# A nanobody against an Agromyces siderophore-interacting protein

The target was a siderophore-interacting protein from Agromyces, or possibly one domain of it. The binding site lay mainly on its β-strands and adjoining loops. All structures and effects on binding described here are computed estimates, and none was measured.

Target sequence: MRYHAVHEFRVAAEHGDVGRLEAALDPEVAVVVESREPGRSRARVVKGVRDAITVLVHGMAARAGRRIVERSVNGQAGLLVTQDGEATALVNVDFTGSRVSVVWIRVRPDLLRHWNRV

Starting nanobody: QVQLVESGGGSVQAGGSLRLSCAASGSIGDIYTMGWYRQAPGKQRELVAAINSDDYKKYADFVKGRFTISRDNAKNTVYLQMNSLKPEDTAVYYCKAFVDQDFDYIGTEDYWGQGTQVTVSS

The two are predicted to dock like this:
Amino acid sequence: MRYHAVHEFRVAAEHGDVGRLEAALDPEVAVVVESREPGRSRARVVKGVRDAITVLVHGMAARAGRRIVERSVNGQAGLLVTQDGEATALVNVDFTGSRVSVVWIRVRPDLLRHWNRV
Amino acid sequence: QVQLVESGGGSVQAGGSLRLSCAASGSIGDIYTMGWYRQAPGKQRELVAAINSDDYKKYADFVKGRFTISRDNAKNTVYLQMNSLKPEDTAVYYCKAFVDQDFDYIGTEDYWGQGTQVTVSS
């Protein structure tokens, strides 16, 4: 189980903590951002630590009304981004070794442009 | 209510090849991501390769072009072609499916297969 590592990732992202994110992310990390609805738009793939941090901070750092909820489903930790209590994105992370190798983000279709502006 | 059935594991000598298959069945709704993970003794489960619904493929660094993930959407089946196998690839290989049944707090679930042993001898 990787609950502690997912928690550390969530805290780093929620605080916009670049240093902690650099420590958590694999050098070849990918962030995959896609719409929940099929055919709405193609997935955006952002590669590398610097560009990944930019997207993650933009979409996940704490702001008025934005919160990140950790969820345990079938023994796997996941993250739900909410705005004023409403779900806006699902976030899952996968690890290779001790570092996050890919972040999968599924966003509410009306919010995809917001995620893609950085 | 998603079941994953893995097949194709076994024992091979270094340099050999294996092809893993994972078929998803049951209430397979919107499967977003399928992938292969491995766990060697004393280590944590780690990503080997994953594929999303848009056919984007992510491989772990240790794969280095030796493995290929593919997906048959009609059969909800994912494959892992493993070539040039090394002793350090020895592990239990698990299939995972990420299924989004309900966006707003309920029904986002990871489903795991039972695992299949891959053993690579020197």

Residues are numbered sequentially along each chain, without an antibody numbering scheme. Replaced residues belong to the binder, and the partners they touch belong to the target. Each mutant was made from the current lead, the best design up to that point.

## The three binding loops

The first replacement was Tyr105→Trp in CDR3, where the tyrosine's backbone hydrogen-bonded to target Arg71. The mutant was predicted to hold the target far more loosely than the starting design. It took a different pose, with the tryptophan against Val55, Gly59, Met60, Val81, Ala89 and Ile105. The larger ring may have found this hydrophobic patch at the expense of the original fit.

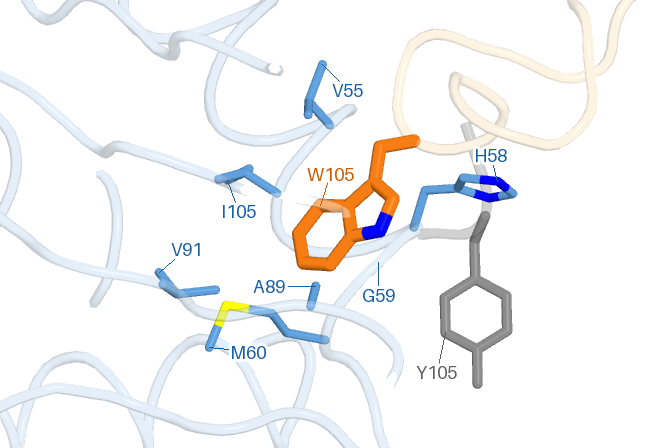
Tyr105→Trp near target Val55, Met60 and Ile105, with the old binder laid onto the new pose (old side chain gray, new one orange, target residues blue). Dashes in these pictures mark polar contacts in a single prediction; the description keeps to bonds found in a majority of the models.

Next, Tyr32→Phe in CDR1 was paired with Asp100→Gly in CDR3. The tyrosine had packed on Arg36 and Arg106, and the aspartate had formed a salt bridge with Arg36. Of the two designs, the current lead was the better predicted binder. Phe32 reached Glu34, Leu90, Trp104, Ile105 and Arg106, but the salt bridge and several framework contacts disappeared, which may have outweighed the added packing.

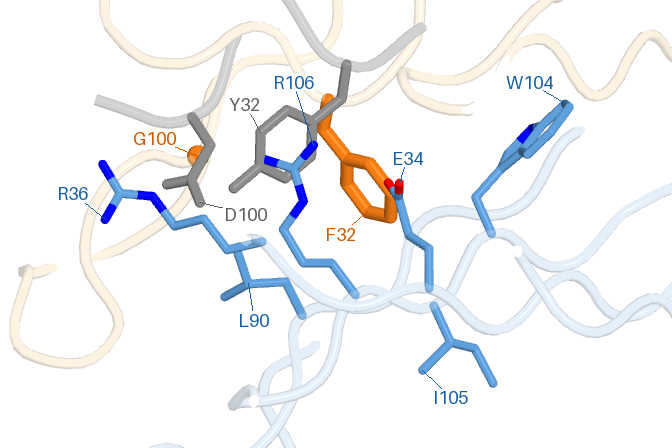
Tyr32→Phe and Asp100→Gly with target Glu34, Arg36, Trp104 and Arg106.

Asp54→Leu, Asp104→Leu and Asp110→Gln were then made together. Asp54, in CDR2, had hydrogen-bonded to the backbone of Ala43. In CDR3, Asp104 had grazed Leu80 and Ala87, while Asp110 had touched Asn74 and Gln76. Predicted engagement of the target waned sharply, and no reliable pose emerged. Leucine cannot supply a side-chain hydrogen bond at position 54, but the loss could not be assigned to one replacement.

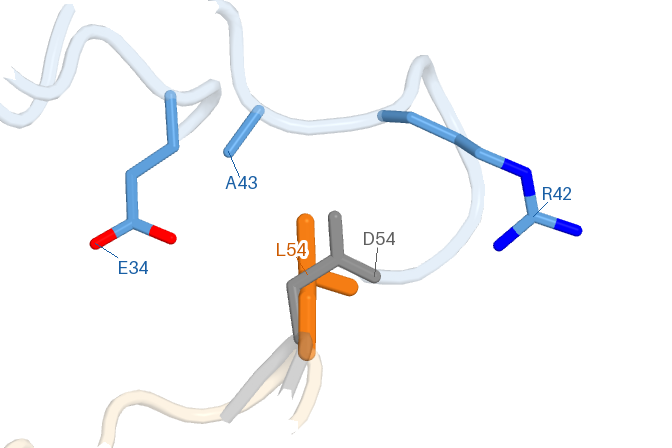
Asp54→Leu near target Glu34, Arg42 and Ala43, with the mutant laid onto the earlier pose.

Another mutant combined Tyr56→Phe, Lys96→Asn and Asp110→Trp. Tyr56, in CDR2, had rested on Val32, Val45 and Trp104; Lys96, in CDR3, had formed a salt bridge with Asp94; and Asp110 had lain against Gln76. Affinity was expected to decrease greatly. Phe56 kept the packing and Trp110 added Asn92, but Asn96 made no lasting contact and framework hydrogen bonds were lost. Removing the charge opposite Asp94 was a plausible cause.

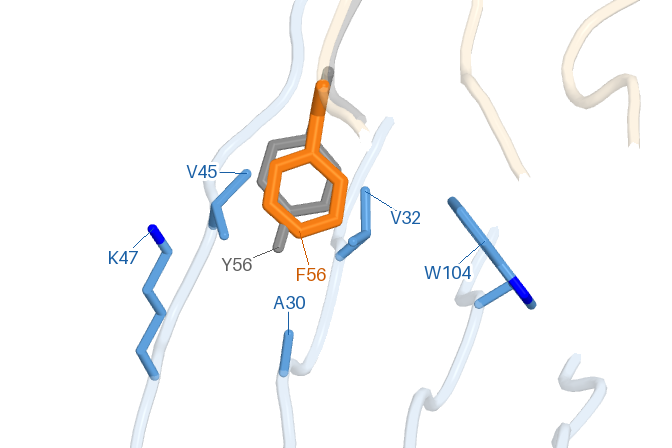
Tyr56→Phe among target Ala30, Val32, Val45, Lys47 and Trp104.

Tyr32→Val, Phe103→Gly and Ile106→Asp followed. Tyr32 had lain against Arg36 and Arg106, and Ile106 had brushed Arg71. Phe103 had packed broadly on Arg36, Ala87 through Leu90, Val107 and Arg108. Relative to the current lead, the set seemed to leave predicted complex formation unaffected. Gly103 made no stable contact, and Val32 kept only Arg106. Compensation may have come from the Asp106 backbone bonding to Arg71 and from binder Asp30 pairing with target Arg36 and Arg106.

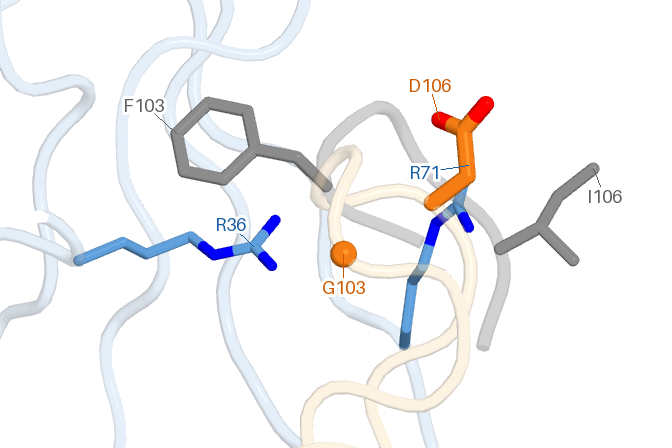
Phe103→Gly and Ile106→Asp with target Arg36 and Arg71, the old binder laid onto the new pose.

Tyr105→Arg revisited the residue whose backbone bonded to Arg71. The mutant was predicted to hold the target about as tightly as the current lead. The arginine found no steady partner, suggesting that position 105 contributed little in this arrangement of the loop.

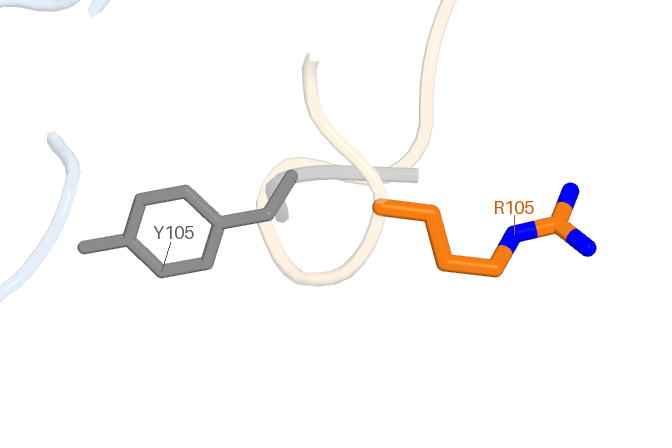
Tyr105→Arg, with the old binder laid onto the new pose and no target residue near enough to draw.

## Around the base of CDR3

Asp110→Trp was next made alone. The aspartate had packed on Gln76 and bonded through its backbone to Asn74. Of the two designs, the mutant was the better predicted binder, and it became the current lead. Tryptophan kept those contacts, spread over Val73, Ala77, Gly78 and Asn92, and hydrogen-bonded to the Val73 backbone. Its broad ring probably covered surface that aspartate could not reach, although binder Phe103 left target Ala87 through Ala89. The earlier triple mutant's loss therefore probably involved its other replacements.

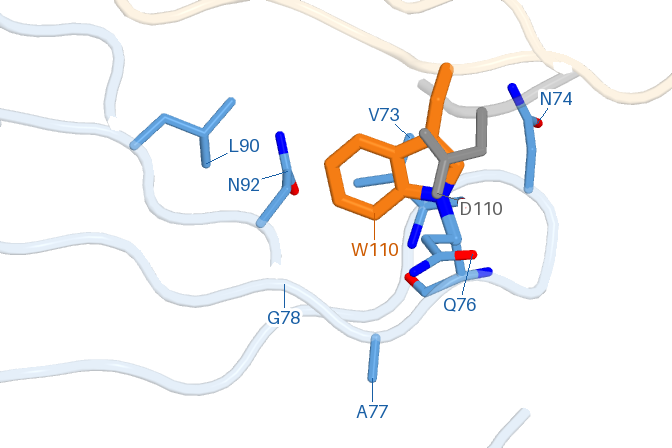
Asp110→Trp beside target Val73, Asn74, Gln76, Gly78 and Asn92.

Asp30→Ala and Lys96→Tyr altered a CDR1 residue that skimmed Arg36 and the lysine that paired with Asp94. Modelled engagement of the target waned. Ala30 had no steady partner, and Tyr96 hydrogen-bonded to Asp94, but the pose shifted and framework contacts with Arg2, Thr96 and Gly97 were lost. A neutral hydrogen bond may have been a poor substitute for the salt bridge, though the replacements were not separated.

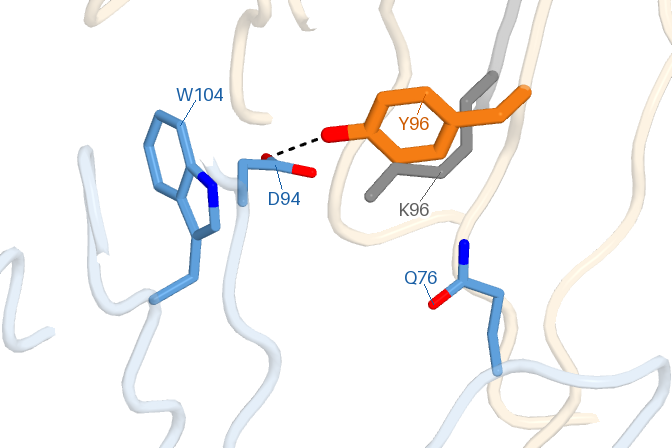
Lys96→Tyr with target Gln76, Asp94 and Trp104.

## The surface around target Trp104

Tyr56→Asp replaced the ring lying on Val32, Val45 and Trp104. Affinity was predicted to decrease steeply, and the mutant had no dependable pose. A short, charged side chain presumably could not cover this nonpolar patch and would be costly to bury there.

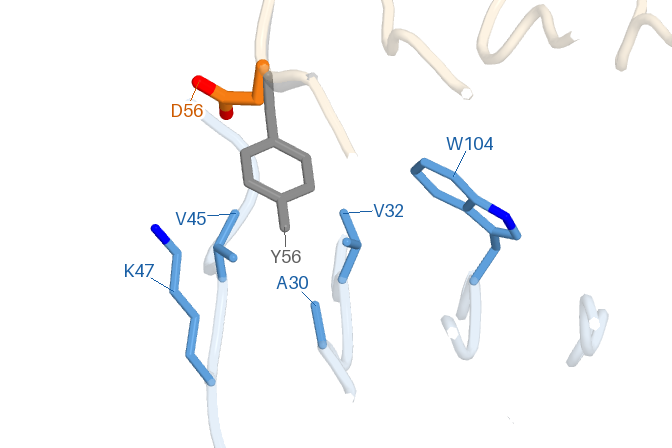
Tyr56→Asp near target Val32, Val45 and Trp104, with the mutant laid onto the earlier pose.

Tyr32→Trp was combined with Asp100→Tyr. In the current lead, Tyr32 packed on Arg106 and Asp100 paired with Arg36. The pair appeared to leave predicted complex formation unchanged. In a shifted pose, Trp32 hydrogen-bonded to Glu34 and reached Leu90, Trp104 and Ile105, while Tyr100 packed on Arg36 and Leu90. These gains perhaps balanced the loss of the Asp100 salt bridge and of binder Trp110's bond to Val73.

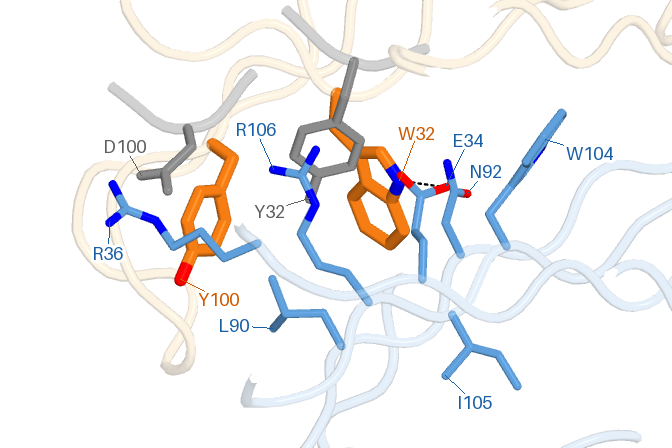
Tyr32→Trp and Asp100→Tyr with target Glu34, Arg36, Leu90, Trp104 and Arg106.

Asp30→Trp and Tyr56→Ile changed the light contact with Arg36 and the ring on the valine patch. The mutant was predicted to hold the target much more loosely than the current lead, and it could not be placed with confidence. Greasiness alone may be insufficient at position 56, although the bulky Trp30 could also have been responsible.

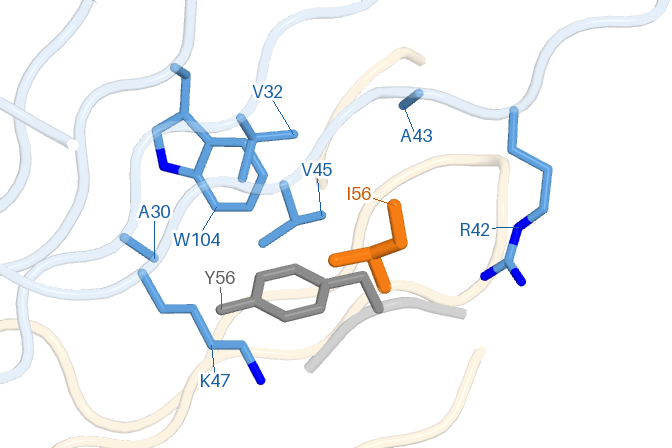
Tyr56→Ile among target Ala30, Val32, Val45 and Trp104.

Thr33→Ile altered a CDR1 residue that packed on Trp104. Neither design was predicted to bind better than the other. Isoleucine rested on the same ring, suggesting that either β-branched side chain fitted and that the hydroxyl was dispensable.

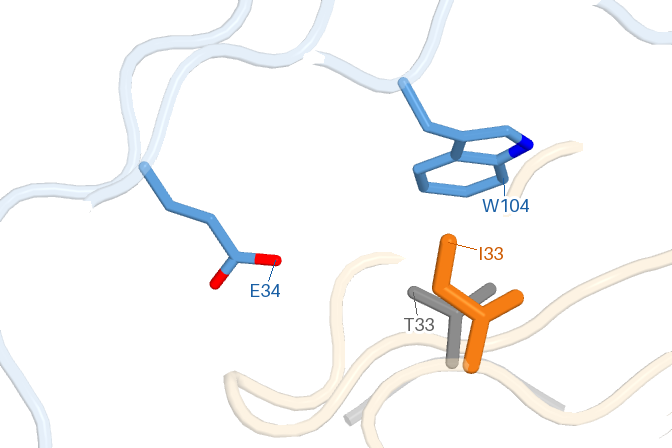
Thr33→Ile beside target Glu34 and Trp104.

Tyr32→Asp and Asn52→Asp came next. The tyrosine had packed on Arg106, and the CDR2 asparagine had lightly touched Val32, Glu34, Ala43 and Trp104. Computed engagement fell off severely, leaving no credible pose. The added negative charges may have been repelled by target Glu34.

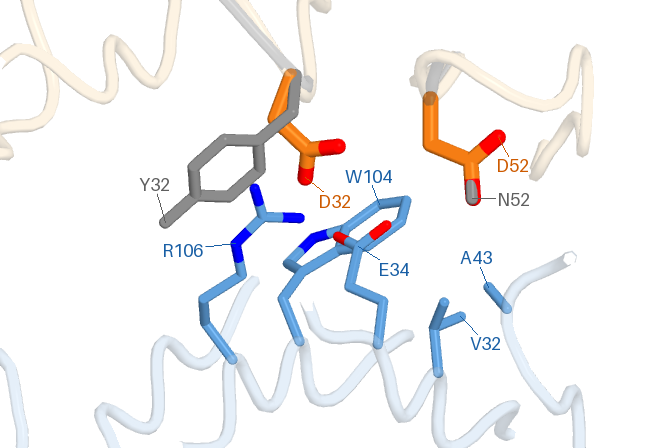
Tyr32→Asp and Asn52→Asp near target Glu34, Trp104 and Arg106, with the mutant laid onto the earlier pose.

Tyr56→Trp was paired with Phe103→Tyr. Tyr56 had covered Val32, Val45 and Trp104, while Phe103 now bonded through its backbone to Arg36. Affinity was expected to increase, and the mutant became the current lead. Trp56 extended its packing to Ala30 and Lys47, and Tyr103 lay on Pro38. Binder Lys96 gained a hydrogen bond to Asn92, while Asp100 lost its salt bridge to Arg36. Fuller coverage of the nonpolar patch was a likely contributor, but neither replacement was tested alone.

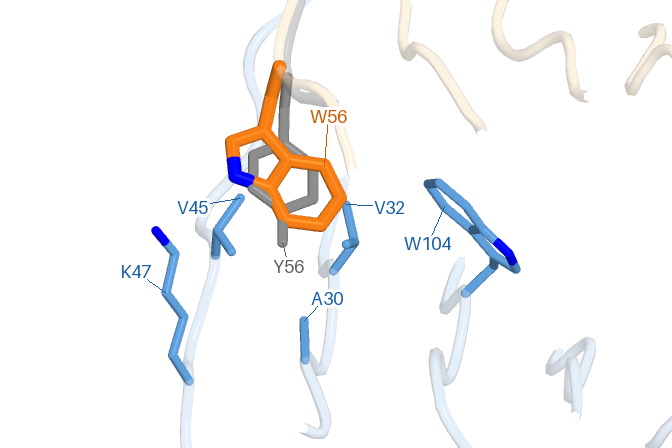
Tyr56→Trp against target Ala30, Val32, Val45, Lys47 and Trp104.

## CDR3 and its neighbors

Asn52→Ile, Asp100→Ser and Trp110→Asp were made together. Asn52 had made only glancing contacts, and Asp100 now paired with Arg106. Trp110 had covered Val73, Gly78, Leu90 and Asn92. Relative to the current lead, the set was predicted to strongly disfavor complex formation. The pose shifted, and although Ile52 packed on Val32 and Trp104, Ser100 and Asp110 scarcely reached the target. Losing both a salt bridge and the tryptophan's packing probably outweighed that gain.

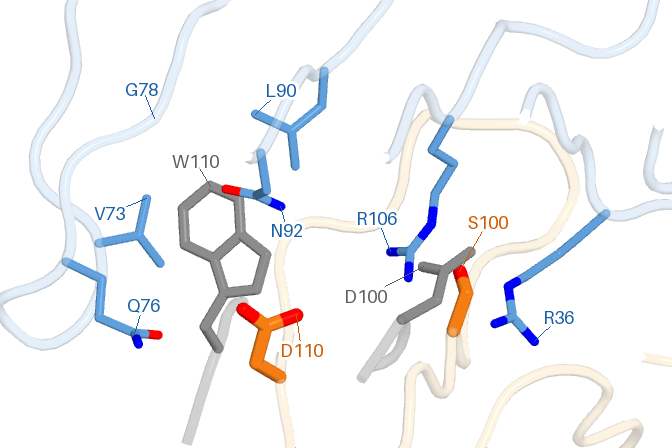
Trp110→Asp and Asp100→Ser with target Arg36, Val73, Leu90, Asn92 and Arg106.

Gly29→Val in CDR1 was combined with Asp102→Ser and Tyr105→Trp in CDR3. Gly29 and Asp102 had no steady partners, and Tyr105 by now packed on Arg36, Glu37 and Pro109. The mutant was predicted to hold the target more tightly and became the current lead. Val29 and Ser102 only brushed Arg36, whereas Trp105 packed on Ala87 through Ala89 and Arg106 through Pro109, with a backbone hydrogen bond to Arg106. Binder Asp100 also regained Arg36.

Trp105 thus occupied much of the surface first covered by Phe103. Tyr105→Trp alone had been very unfavorable in the starting design, so its value probably depended on the surrounding replacements.

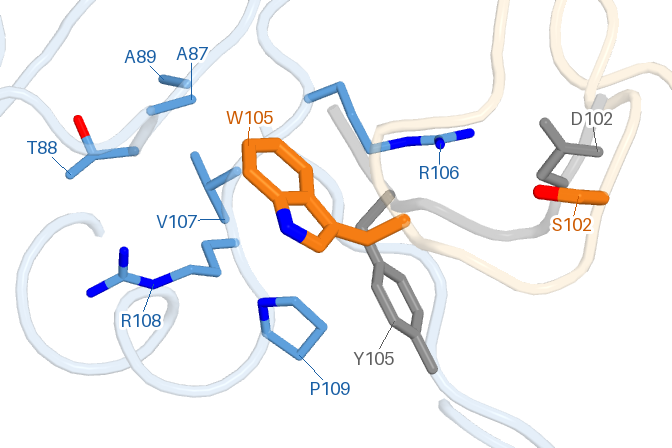
Tyr105→Trp and Asp102→Ser with target Ala87 through Ala89 and Arg106 through Pro109.

## The assembled interface

This last mutant was the best design overall, carrying Gly29→Val, Tyr56→Trp, Asp102→Ser, Phe103→Tyr, Tyr105→Trp and Asp110→Trp. It had a confidently modelled interface and was predicted to bind far better than the starting nanobody.

Final sequence: QVQLVESGGGSVQAGGSLRLSCAASGSIVDIYTMGWYRQAPGKQRELVAAINSDDWKKYADFVKGRFTISRDNAKNTVYLQMNSLKPEDTAVYYCKAFVDQSYDWIGTEWYWGQGTQVTVSS

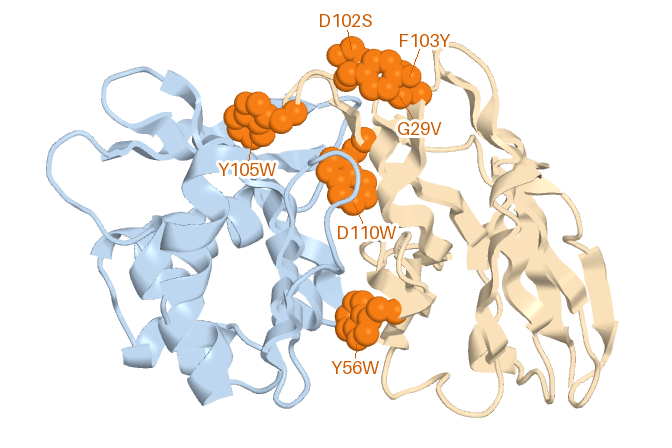
The final complex, with the target pale blue, the binder pale orange and the side chains that differ from the start as orange spheres.

## What the target wants from a binder

The predictions favored large aromatic side chains at three binder positions. Tryptophan at 110, beside target Asn74 and Asn92, had the clearest support because it improved the design alone. Position 56 suited a broad ring over target Val32, Val45 and Trp104. Tryptophan at 105 suited the surface around target Ala89 and Pro109, but only in the remodelled binder.

They also favored keeping binder Lys96 opposite target Asp94, and Asp100 near Arg36 and Arg106, although aromatic packing could apparently offset the loss of Asp100. The final interface retained binder Asp54's hydrogen bond to Ala43, along with framework contacts from Tyr37 and Gln44 through Leu47 to target Arg2 and Asp94 through Gly97. Binder position 33 accepted threonine or isoleucine.

The predictions argued most directly against aspartate at binder position 56. With less certainty, since the replacements came in groups, they disfavored paired acids at 32 and 52 near target Glu34, a neutral residue at 96, and changes that loosened the framework's hold on the target.